The surface covered by this antibody Fv consisted of a short loop, the helices on either side of it, and a neighbouring helical patch from further along the chain. It belonged to the bacterial preprotein translocase subunit SecD, of which the sequence here may be a single domain.

Target sequence: MKACDILPDGVERGDFKGVEVRKGTVGAFLANARVCLDPQAPAQAVAVARQDIQEALPALNALGLFEVLQVRDPALRAWMRDSGATGC

Starting design: VH: EVQLVQSGAEVKKPGASVKVSCKASGYTFTDAAMHWVRQAPGQGLEWIGGIRVIYGYTKYRRKFQGRVTMTADTSTSTVYMELSSLRSEDTAVYYCTRLGDEGYNTFFDYWGQGTLVTVSS VL: DVQVTQSPSSLSASVGDRVTITCRSSQSIGSQYGYNDLSWYLHKPGKAPQLLIYGVSNRASGVPDRFSGSGSGTDFTLTISSLQPEDFATYYCLQTAKSPFTFGQGTKVEIK

Predicted complex (target, then binder):
């Protein structure tokens, strides 16, 4: 299965278990997670990244990302679990 | 008012470890990262590393990787830096400093008073 | 790593003199969070460093207007328009745009 079989070119969103998921949701999660962990990041960037992860949780849960993968950092993983990530 | 208060001076022998504390007050401890900077006698300022205190995640300058450990205790608003396998060139004043920001610019806005660590045989 | 080089390493000056210190980075210091993320510090023996300038040109709270910063890309300048007795100190620039954070080697400003 290729990426275009999941979301064709020109299609920005798809339905996953009844949840609308935007193209790039996993990539954005990875970028935001790196910001959250970075002790060199400004506090404002960390706050935005945390909020963006929380807003993406319904989509990440619908994709089942954490049924297959685990956040490596145990403190970030615990925070995400407490914020509603399923399978974490 | 933001204050960073460090533990007192230490005298150590080569091969020992030292653990310096930095107690923060006057702001929400988990809102900002804490960093450590040192100055050896006759030398400039040297960045050691930092900790995102809310998660405990750390980054260290490569030369310290494997010898430095930074930890945080959110219940006491205290950051610790432990440096192991001490050598004479580790003799320095060690500062904790808060990573402040304005917009997306970052800077060290508040500093502890410094902790002299002397390593002598 | 980003190398940051200050010039001069030291200088002698009199009260009232205009002093210029330069800081050059080995690469552009833009970051994903901001660009030209360079700050200036004053350090006196026995005291903690003190923030003077952030984001190249913004004075920190309580810093006199005789201190100014400028520059972009790889070249940055701290200017003290009229040196005062309390300004004799060592000055450091710091880049916080890229990991690891790197200080310049310092510029010692001494009384002539």
């Amino acid at each position: 299965m290729k990426a275009c079989d999941i979301l064709p070119d020109g299609v920005e969103r798809g339905d996953f278990k009844g949840v609308e998921v935007r193209k790039g949701t996993v990539g954005a999660f990875l970028a935001n997670a790196r910001v959250c962990l970075d002790p060199q990041a400004p506090a404002q960037a960390v706050a935005v990244a945390r909020q963006d992860i929380q807003e993406a949780l319904p989509a990440l849960n619908a994709l089942g990302l954490f049924e297959v993968l685990q956040v490596r950092d145990p403190a970030l993983r615990a925070w995400m679990r407490d914020s509603g990530a399923t399978g974490c | 008012e933001v204050q960073l208060v460090q533990s007192g001076a230490e005298v150590k022998k080569p091969g020992a470890s030292v653990k310096v504390s930095c107690k923060a007050s006057g702001y929400t401890f988990t809102d900002a990262a804490m960093h450590w900077v040192r100055q050896a006698p006759g030398q400039g300022l040297e960045w050691i590393g930092g900790i995102r205190v809310i998660y405990g995640y750390t980054k260290y300058r490569r030369k310290f990787q494997g010898r430095v450990t930074m930890t945080a205790d959110t219940s006491t608003s205290t950051v610790y830096m432990e440096l192991s396998s001490l050598r004479s060139e580790d003799t320095a004043v060690y500062y904790c400093t808060r990573l402040g920001d304005e917009g997306y610019n970052t800077f060290f806005d508040y500093w502890g008073q410094g902790t002299l660590v002397t390593v002598s045989s | 790593d980003v190398q940051v080089t200050q010039s001069p390493s030291s200088l002698s000056a009199s009260v009232g003199d205009r002093v210029t210190i330069t800081c050059r980075s080995s690469q552009s210091i833009g970051s994903q969070y901001g660009y030209n993320d360079l700050s200036w510090y004053l350090h006196k023996p026995g005291k903690a460093p003190q923030l003077l300038i952030y984001g190249v040109s913004n004075r920190a709270s309580g810093v006199p207007d005789r201190f100014s910063g400028s520059g972009s890309g790889t070249d940055f300048t701290l200017t003290i328009s009229s040196l005062q007795p309390e300004d004799f100190a060592t000055y450091y620039c710091l880049q916080t745009a890229k990991s690891p954070f790197t200080f310049g080697q310092g510029t010692k400003v001494e009384i002539k």

All structures and effects described here were predicted by a model, and none was tested experimentally. Binder residues carry H: for the heavy chain or L: for the light chain, and target residues have no prefix. Numbering runs sequentially along each chain and follows no antibody scheme.

At the start, CDR-H1, CDR-H2 and CDR-L3 gathered around the target loop at Asp38, Pro39 and Gln40. CDR-H3 and CDR-L1 covered Pro42 and the beginning of the next helix, while CDR-H2 also reached Cys36, Leu37, Arg50, Ala75 and Leu76. Each trial was made on, and compared with, the working design, meaning the best variant up to that point.

Trial 1 changed H:Arg52 to Leu in CDR-H2. Taken alone, this variant was predicted to bind less tightly than the starting design. The arginine had lain along Leu37, Asp38 and Pro39 and formed hydrogen bonds to the backbone of Asp38 and Ala41. Leucine is shorter and has no side-chain donor, which could explain the loss, although the variant gave no reliable structure to inspect. The arginine stayed.

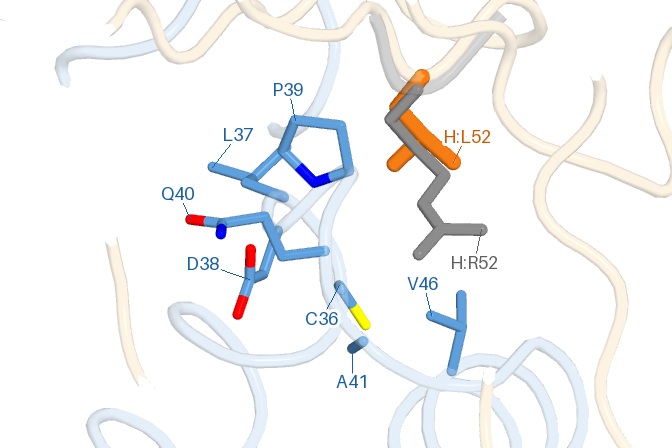
H:Arg52 to Leu, with the old side chain in gray, the new one in orange, and target residues including Asp38, Pro39 and Ala41 in blue. Only one of the repeated predictions is pictured each time, with dashes for its possible hydrogen bonds; the description keeps to bonds found in a majority of the models.

Trial 2 changed H:Tyr57 to Ser, also in CDR-H2. In silico, the mutation raised affinity by a large margin. Tyrosine had simply rested against Leu37, whereas serine kept that contact and added a hydrogen bond to the Leu37 backbone. A hydroxyl on a short side chain can probably meet a backbone group that the tyrosine hydroxyl overshoots. H:Ser57 entered the working design.

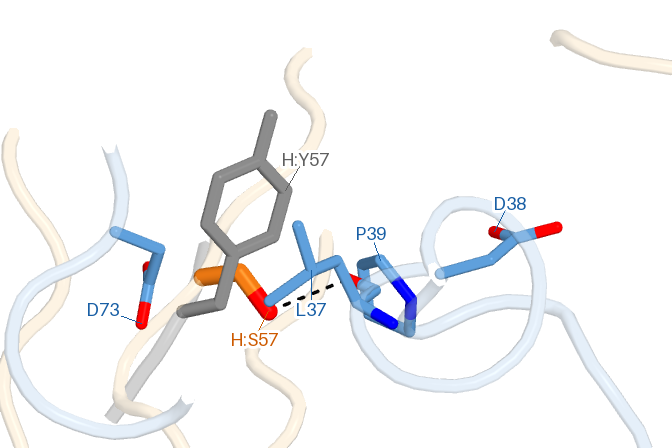
H:Tyr57 to Ser beside target residues Leu37, Asp38, Pro39 and Asp73.

Trial 3 changed H:Ser57 to Phe. What this did to predicted binding was weaken it. The ring still touched Leu37, but the backbone hydrogen bond disappeared, suggesting that extra hydrophobic surface was a poor exchange for a well-placed polar group. Serine was retained.

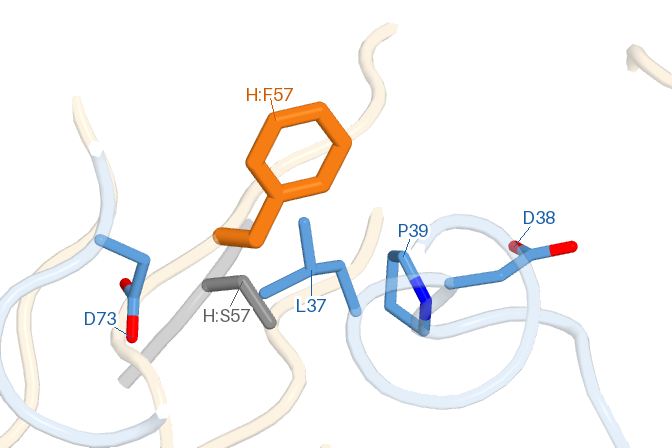
H:Ser57 to Phe beside target residues Leu37, Asp38, Pro39 and Asp73.

Trial 4 changed H:Tyr55 to Phe in CDR-H2. As a result, the design gained computed affinity. Tyrosine had sat against Cys36, Leu37, Ala75 and Leu76 while hydrogen bonding to Arg50. Phenylalanine gave up that bond, kept the other neighbours and packed against Arg50 and Trp79, and H:Arg52 picked up a contact with Val46. This largely nonpolar patch seemed to accommodate the ring better without its hydroxyl. H:Phe55 was carried forward.

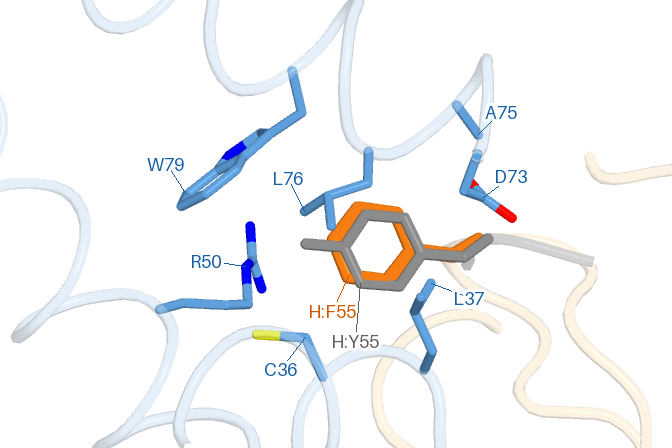
H:Tyr55 to Phe among target residues including Cys36, Leu37, Arg50, Leu76 and Trp79.

Trial 5 combined H:His35 to Lys in CDR-H1 with H:Lys59 to Thr in CDR-H2. This variant was expected to bind far less tightly than the working design. The histidine had hydrogen bonded to the Pro39 backbone and touched Gln40. H:Lys59 had formed a salt bridge with Asp38, lain against Pro39 and hydrogen bonded to Gln40. Disrupting this polar network was a plausible cause, but the new complex could not be modelled with confidence, and neither mutation could be singled out. Both were dropped.

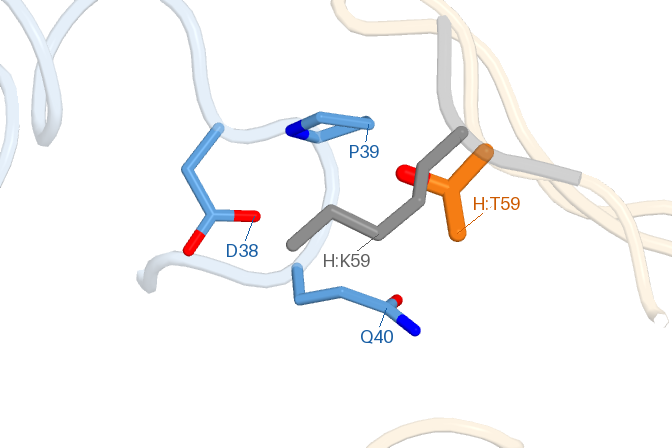
H:Lys59 to Thr with target residues Asp38, Pro39 and Gln40.

Trial 6 paired H:Ala32 to Tyr in CDR-H1 with L:Ile29 to Val in CDR-L1. In silico, the pair raised affinity. The alanine had made no lasting contact, whereas the larger tyrosine reached Ala43, whose methyl group offers a small nonpolar surface for a ring. Neither isoleucine nor valine at L:29 engaged the target steadily. The new contact was the more visible explanation, but the mutations were never tried separately. Both joined the working design.

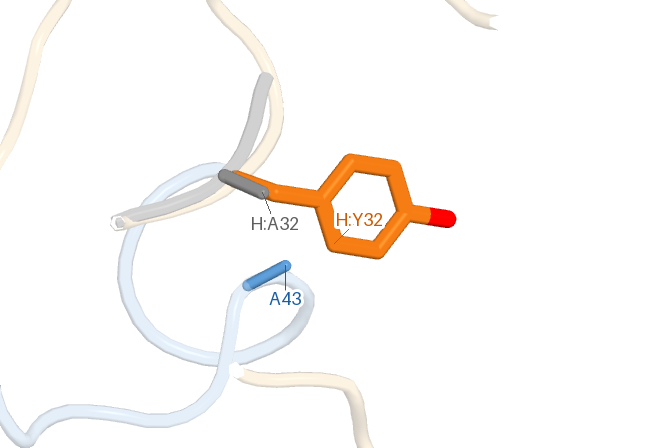
H:Ala32 to Tyr with target residue Ala43.

Trial 7 changed L:Asn36 to Thr in CDR-L1. What the mutation did to modelled binding was leave it about as it was. Neither side chain had a stable contact with the target, which probably explained the indifference. Elsewhere, H:Arg52 gained packing against Asp38 and L:Tyr33 lost touch with Val35. The working design kept its asparagine.

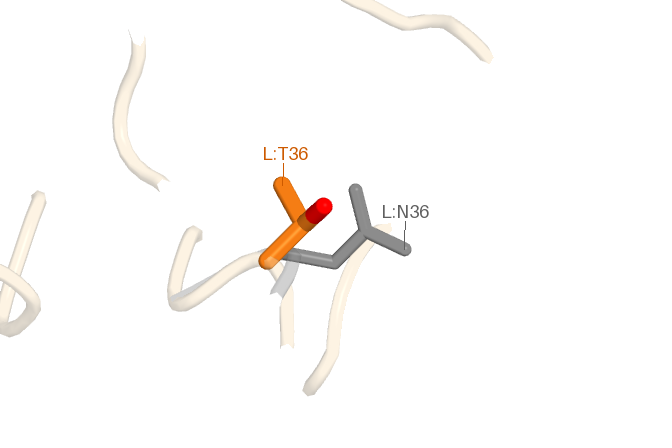
L:Asn36 to Thr, with no target residue near enough to be drawn.

Trial 8 combined H:Thr58 to Val in CDR-H2 with H:Gly103 to Tyr in CDR-H3. As a result, predicted affinity was neither appreciably gained nor lost. Position H:58 only grazed Pro39 before and after. The glycine had brushed Gln44, the tyrosine found no steady partner, and H:Arg52 lost its Val46 contact. Added bulk at this fringe apparently had little to engage, and neither mutation was kept.

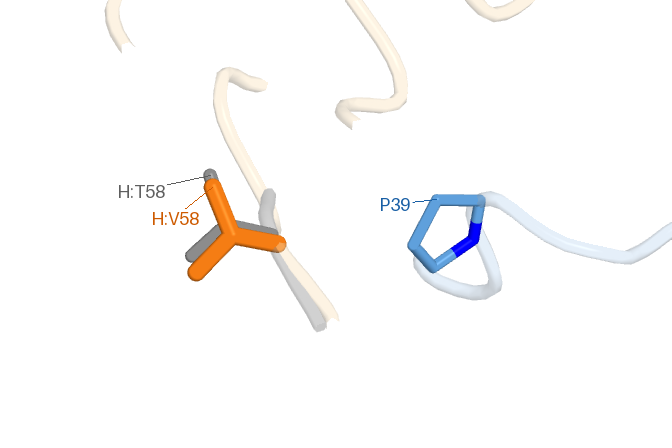
H:Thr58 to Val with target residue Pro39.

Trial 9 changed H:Ser57 to His. On its own, this mutation was predicted to make binding less tight. Histidine preserved the contact with Leu37 but not the bond to its backbone, while H:Arg52 exchanged packing against Val46 for Leu37 and Asp38. Histidine can form hydrogen bonds, so the position of the polar group seemed to matter more than polarity itself. Serine stayed.

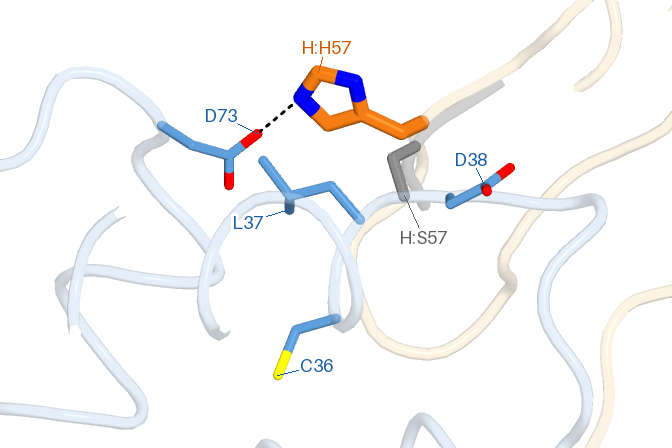
H:Ser57 to His beside target residues Cys36, Leu37, Asp38 and Asp73.

Trial 10 paired H:Ala33 to Val in CDR-H1 with H:Phe55 to Tyr. In silico, the pair lowered affinity sharply. The alanine had sat against Pro39 and the phenylalanine in the patch around Leu76 and Trp79, but no dependable arrangement emerged for their replacements. Tyrosine at H:55 had already been less favorable, though compatible with a defined complex. Crowding of Pro39 by the branched valine may therefore have added to the loss, but that mutation was not isolated. Both were discarded.

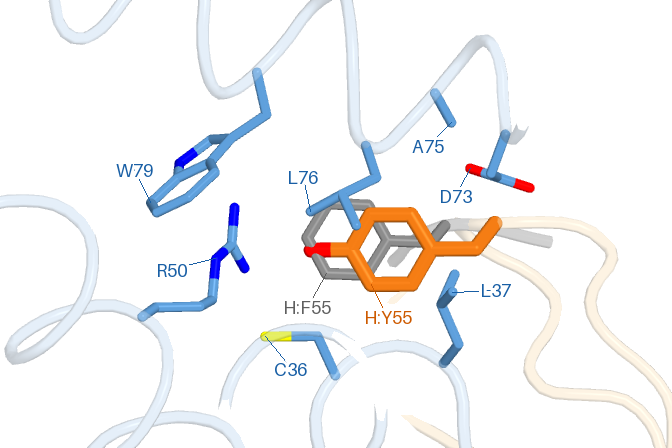
H:Phe55 to Tyr among target residues including Cys36, Leu37, Arg50, Leu76 and Trp79.

Trial 11 combined H:Ser57 to Thr with H:Glu102 to Asp in CDR-H3. Their computed effect on binding was to weaken it. Threonine kept both the Leu37 packing and the backbone hydrogen bond, while the shorter aspartate lost glutamate's glancing contact with Gln44. Nearby, H:Asp101 lost its packing against Ala43 and its bond to the Gln44 backbone, and framework residue H:Trp47 lost contact with Gln40. These indirect losses may have been the cost, though they could not be assigned to either conservative mutation. Neither was adopted.

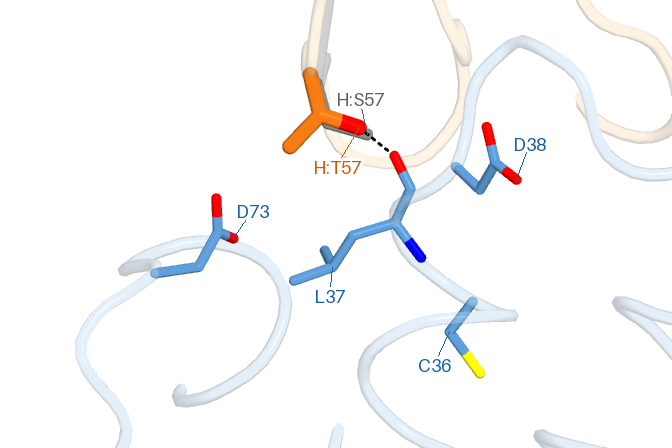
H:Ser57 to Thr beside target residues Cys36, Leu37, Asp38 and Asp73.

Trial 12 changed L:Phe101 to Trp in CDR-L3. The result was no real gain or loss of predicted affinity. Both rings lay against Gln40, and the larger one found no additional partner, so either aromatic seemed sufficient. Phenylalanine remained in the working design.

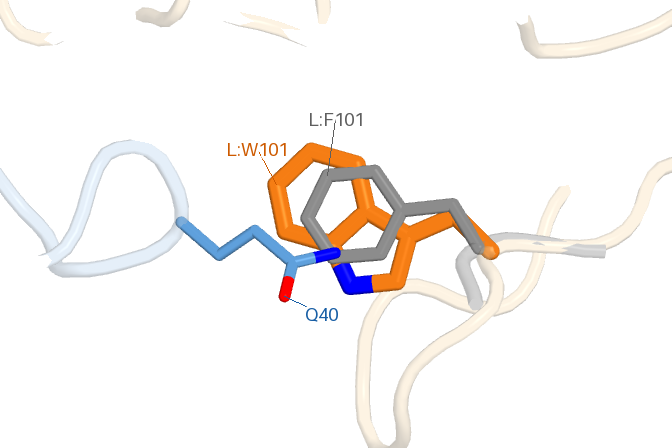
L:Phe101 to Trp with target residue Gln40.

Trial 13 paired H:Tyr32 to Arg in CDR-H1 with H:Tyr104 to Phe in CDR-H3. The variant was expected to bind less tightly than the working design. Arginine still touched Ala43, and phenylalanine kept the contacts with Gln44 and Ala45 while adding Pro42. However, H:Asp101 again lost its hydrogen bond to the Gln44 backbone. That loss may have outweighed the added packing, but the share of each mutation was unresolved. Both tyrosines were retained.

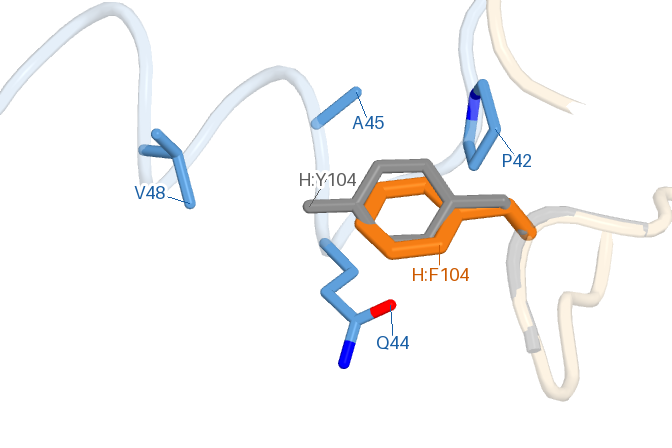
H:Tyr104 to Phe with target residues Pro42, Gln44, Ala45 and Val48.

Trial 14 changed H:Ser57 to Trp. In silico, this lowered affinity. Tryptophan touched Leu37 and extended to Asp73, packing and hydrogen bonding there, but it lacked the bond to the Leu37 backbone. H:Arg52 traded Val46 for Leu37 and Asp38, as it had with histidine at H:57. The new interactions apparently did not repay what the bulky ring gave up, and serine was kept.

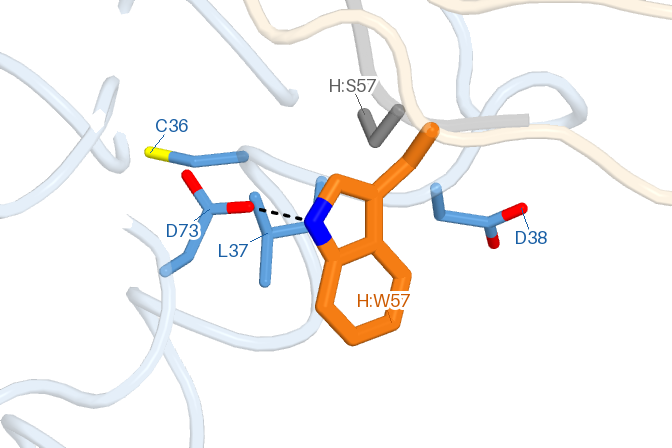
H:Ser57 to Trp beside target residues Cys36, Leu37, Asp38 and Asp73.

Trial 15 changed H:Phe55 to Asn. What this did to modelled binding was weaken it. Asparagine made a hydrogen bond to the Cys36 backbone but surrendered the ring's packing across the whole patch. The bond from H:Ser57 to Leu37 and the contact of H:Arg52 with Val46 also vanished, suggesting that the ring both covered nonpolar surface and helped position its CDR-H2 neighbours. Phenylalanine stayed.

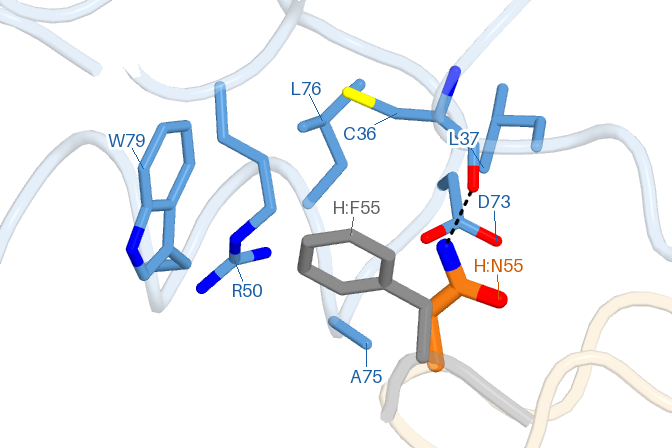
H:Phe55 to Asn among target residues including Cys36, Leu37, Arg50, Leu76 and Trp79.

Trial 16 combined H:Ser57 to Tyr with H:Thr58 to Ala. As a result, computed affinity fell. Tyrosine rested on Leu37 without the backbone hydrogen bond, alanine skimmed Pro39 much as threonine had, and H:Arg52 gained packing against Leu37 and Asp38. Since trial 2 had compared tyrosine and serine directly, H:57 was the likelier source of the loss. Neither mutation was carried forward.

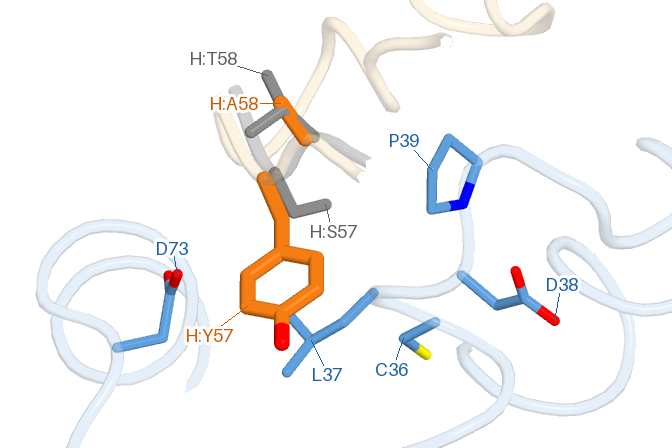
H:Ser57 to Tyr and H:Thr58 to Ala with target residues Cys36, Leu37, Asp38, Pro39 and Asp73.

The best design overall was the one formed in trial 6, carrying H:Ala32 to Tyr, H:Tyr55 to Phe, H:Tyr57 to Ser and L:Ile29 to Val. It was predicted to bind far more tightly than the start, and its interface was modelled with confidence.

Final design: VH: EVQLVQSGAEVKKPGASVKVSCKASGYTFTDYAMHWVRQAPGQGLEWIGGIRVIFGSTKYRRKFQGRVTMTADTSTSTVYMELSSLRSEDTAVYYCTRLGDEGYNTFFDYWGQGTLVTVSS VL: DVQVTQSPSSLSASVGDRVTITCRSSQSVGSQYGYNDLSWYLHKPGKAPQLLIYGVSNRASGVPDRFSGSGSGTDFTLTISSLQPEDFATYYCLQTAKSPFTFGQGTKVEIK

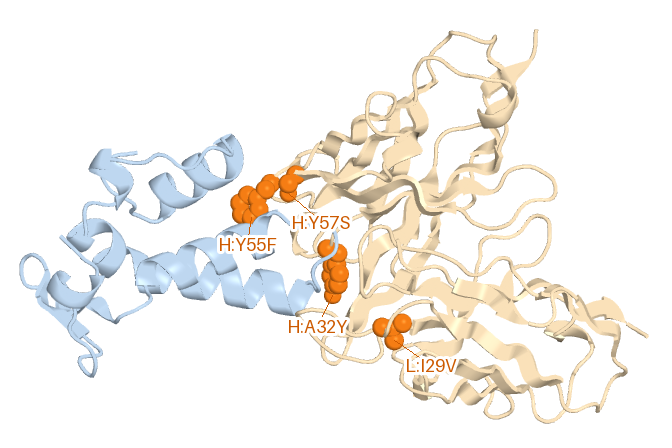
The whole final complex, with the target in pale blue, the binder in pale orange and the side chains that differ from the start as orange spheres.

Against this target, the predictions favored a binder that combined hydrogen bonds to the exposed backbone with nonpolar cover of the adjoining helical patch. The clearest preferences lay in CDR-H2: a long donor, arginine, at H:52 for the backbone of Asp38 and Ala41; a plain aromatic ring, phenylalanine, at H:55 for the patch around Leu37, Leu76 and Trp79; and a small hydroxyl side chain, serine, at H:57 for the Leu37 backbone.

With less certainty, because the evidence came from paired mutations, they favored alanine at H:33 against Pro39, histidine at H:35 and lysine at H:59 around Asp38 to Gln40, tyrosine at H:32 over Ala43, and an undisturbed H:Asp101 at Ala43 and Gln44. Either phenylalanine or tryptophan served at L:101, and the mutations tried at L:36, H:58 and H:103 brought no evident benefit. The choices to avoid were rings at H:57, polar groups at H:55, a short nonpolar residue at H:52, and extra contacts bought at the price of an existing hydrogen bond to the target's backbone.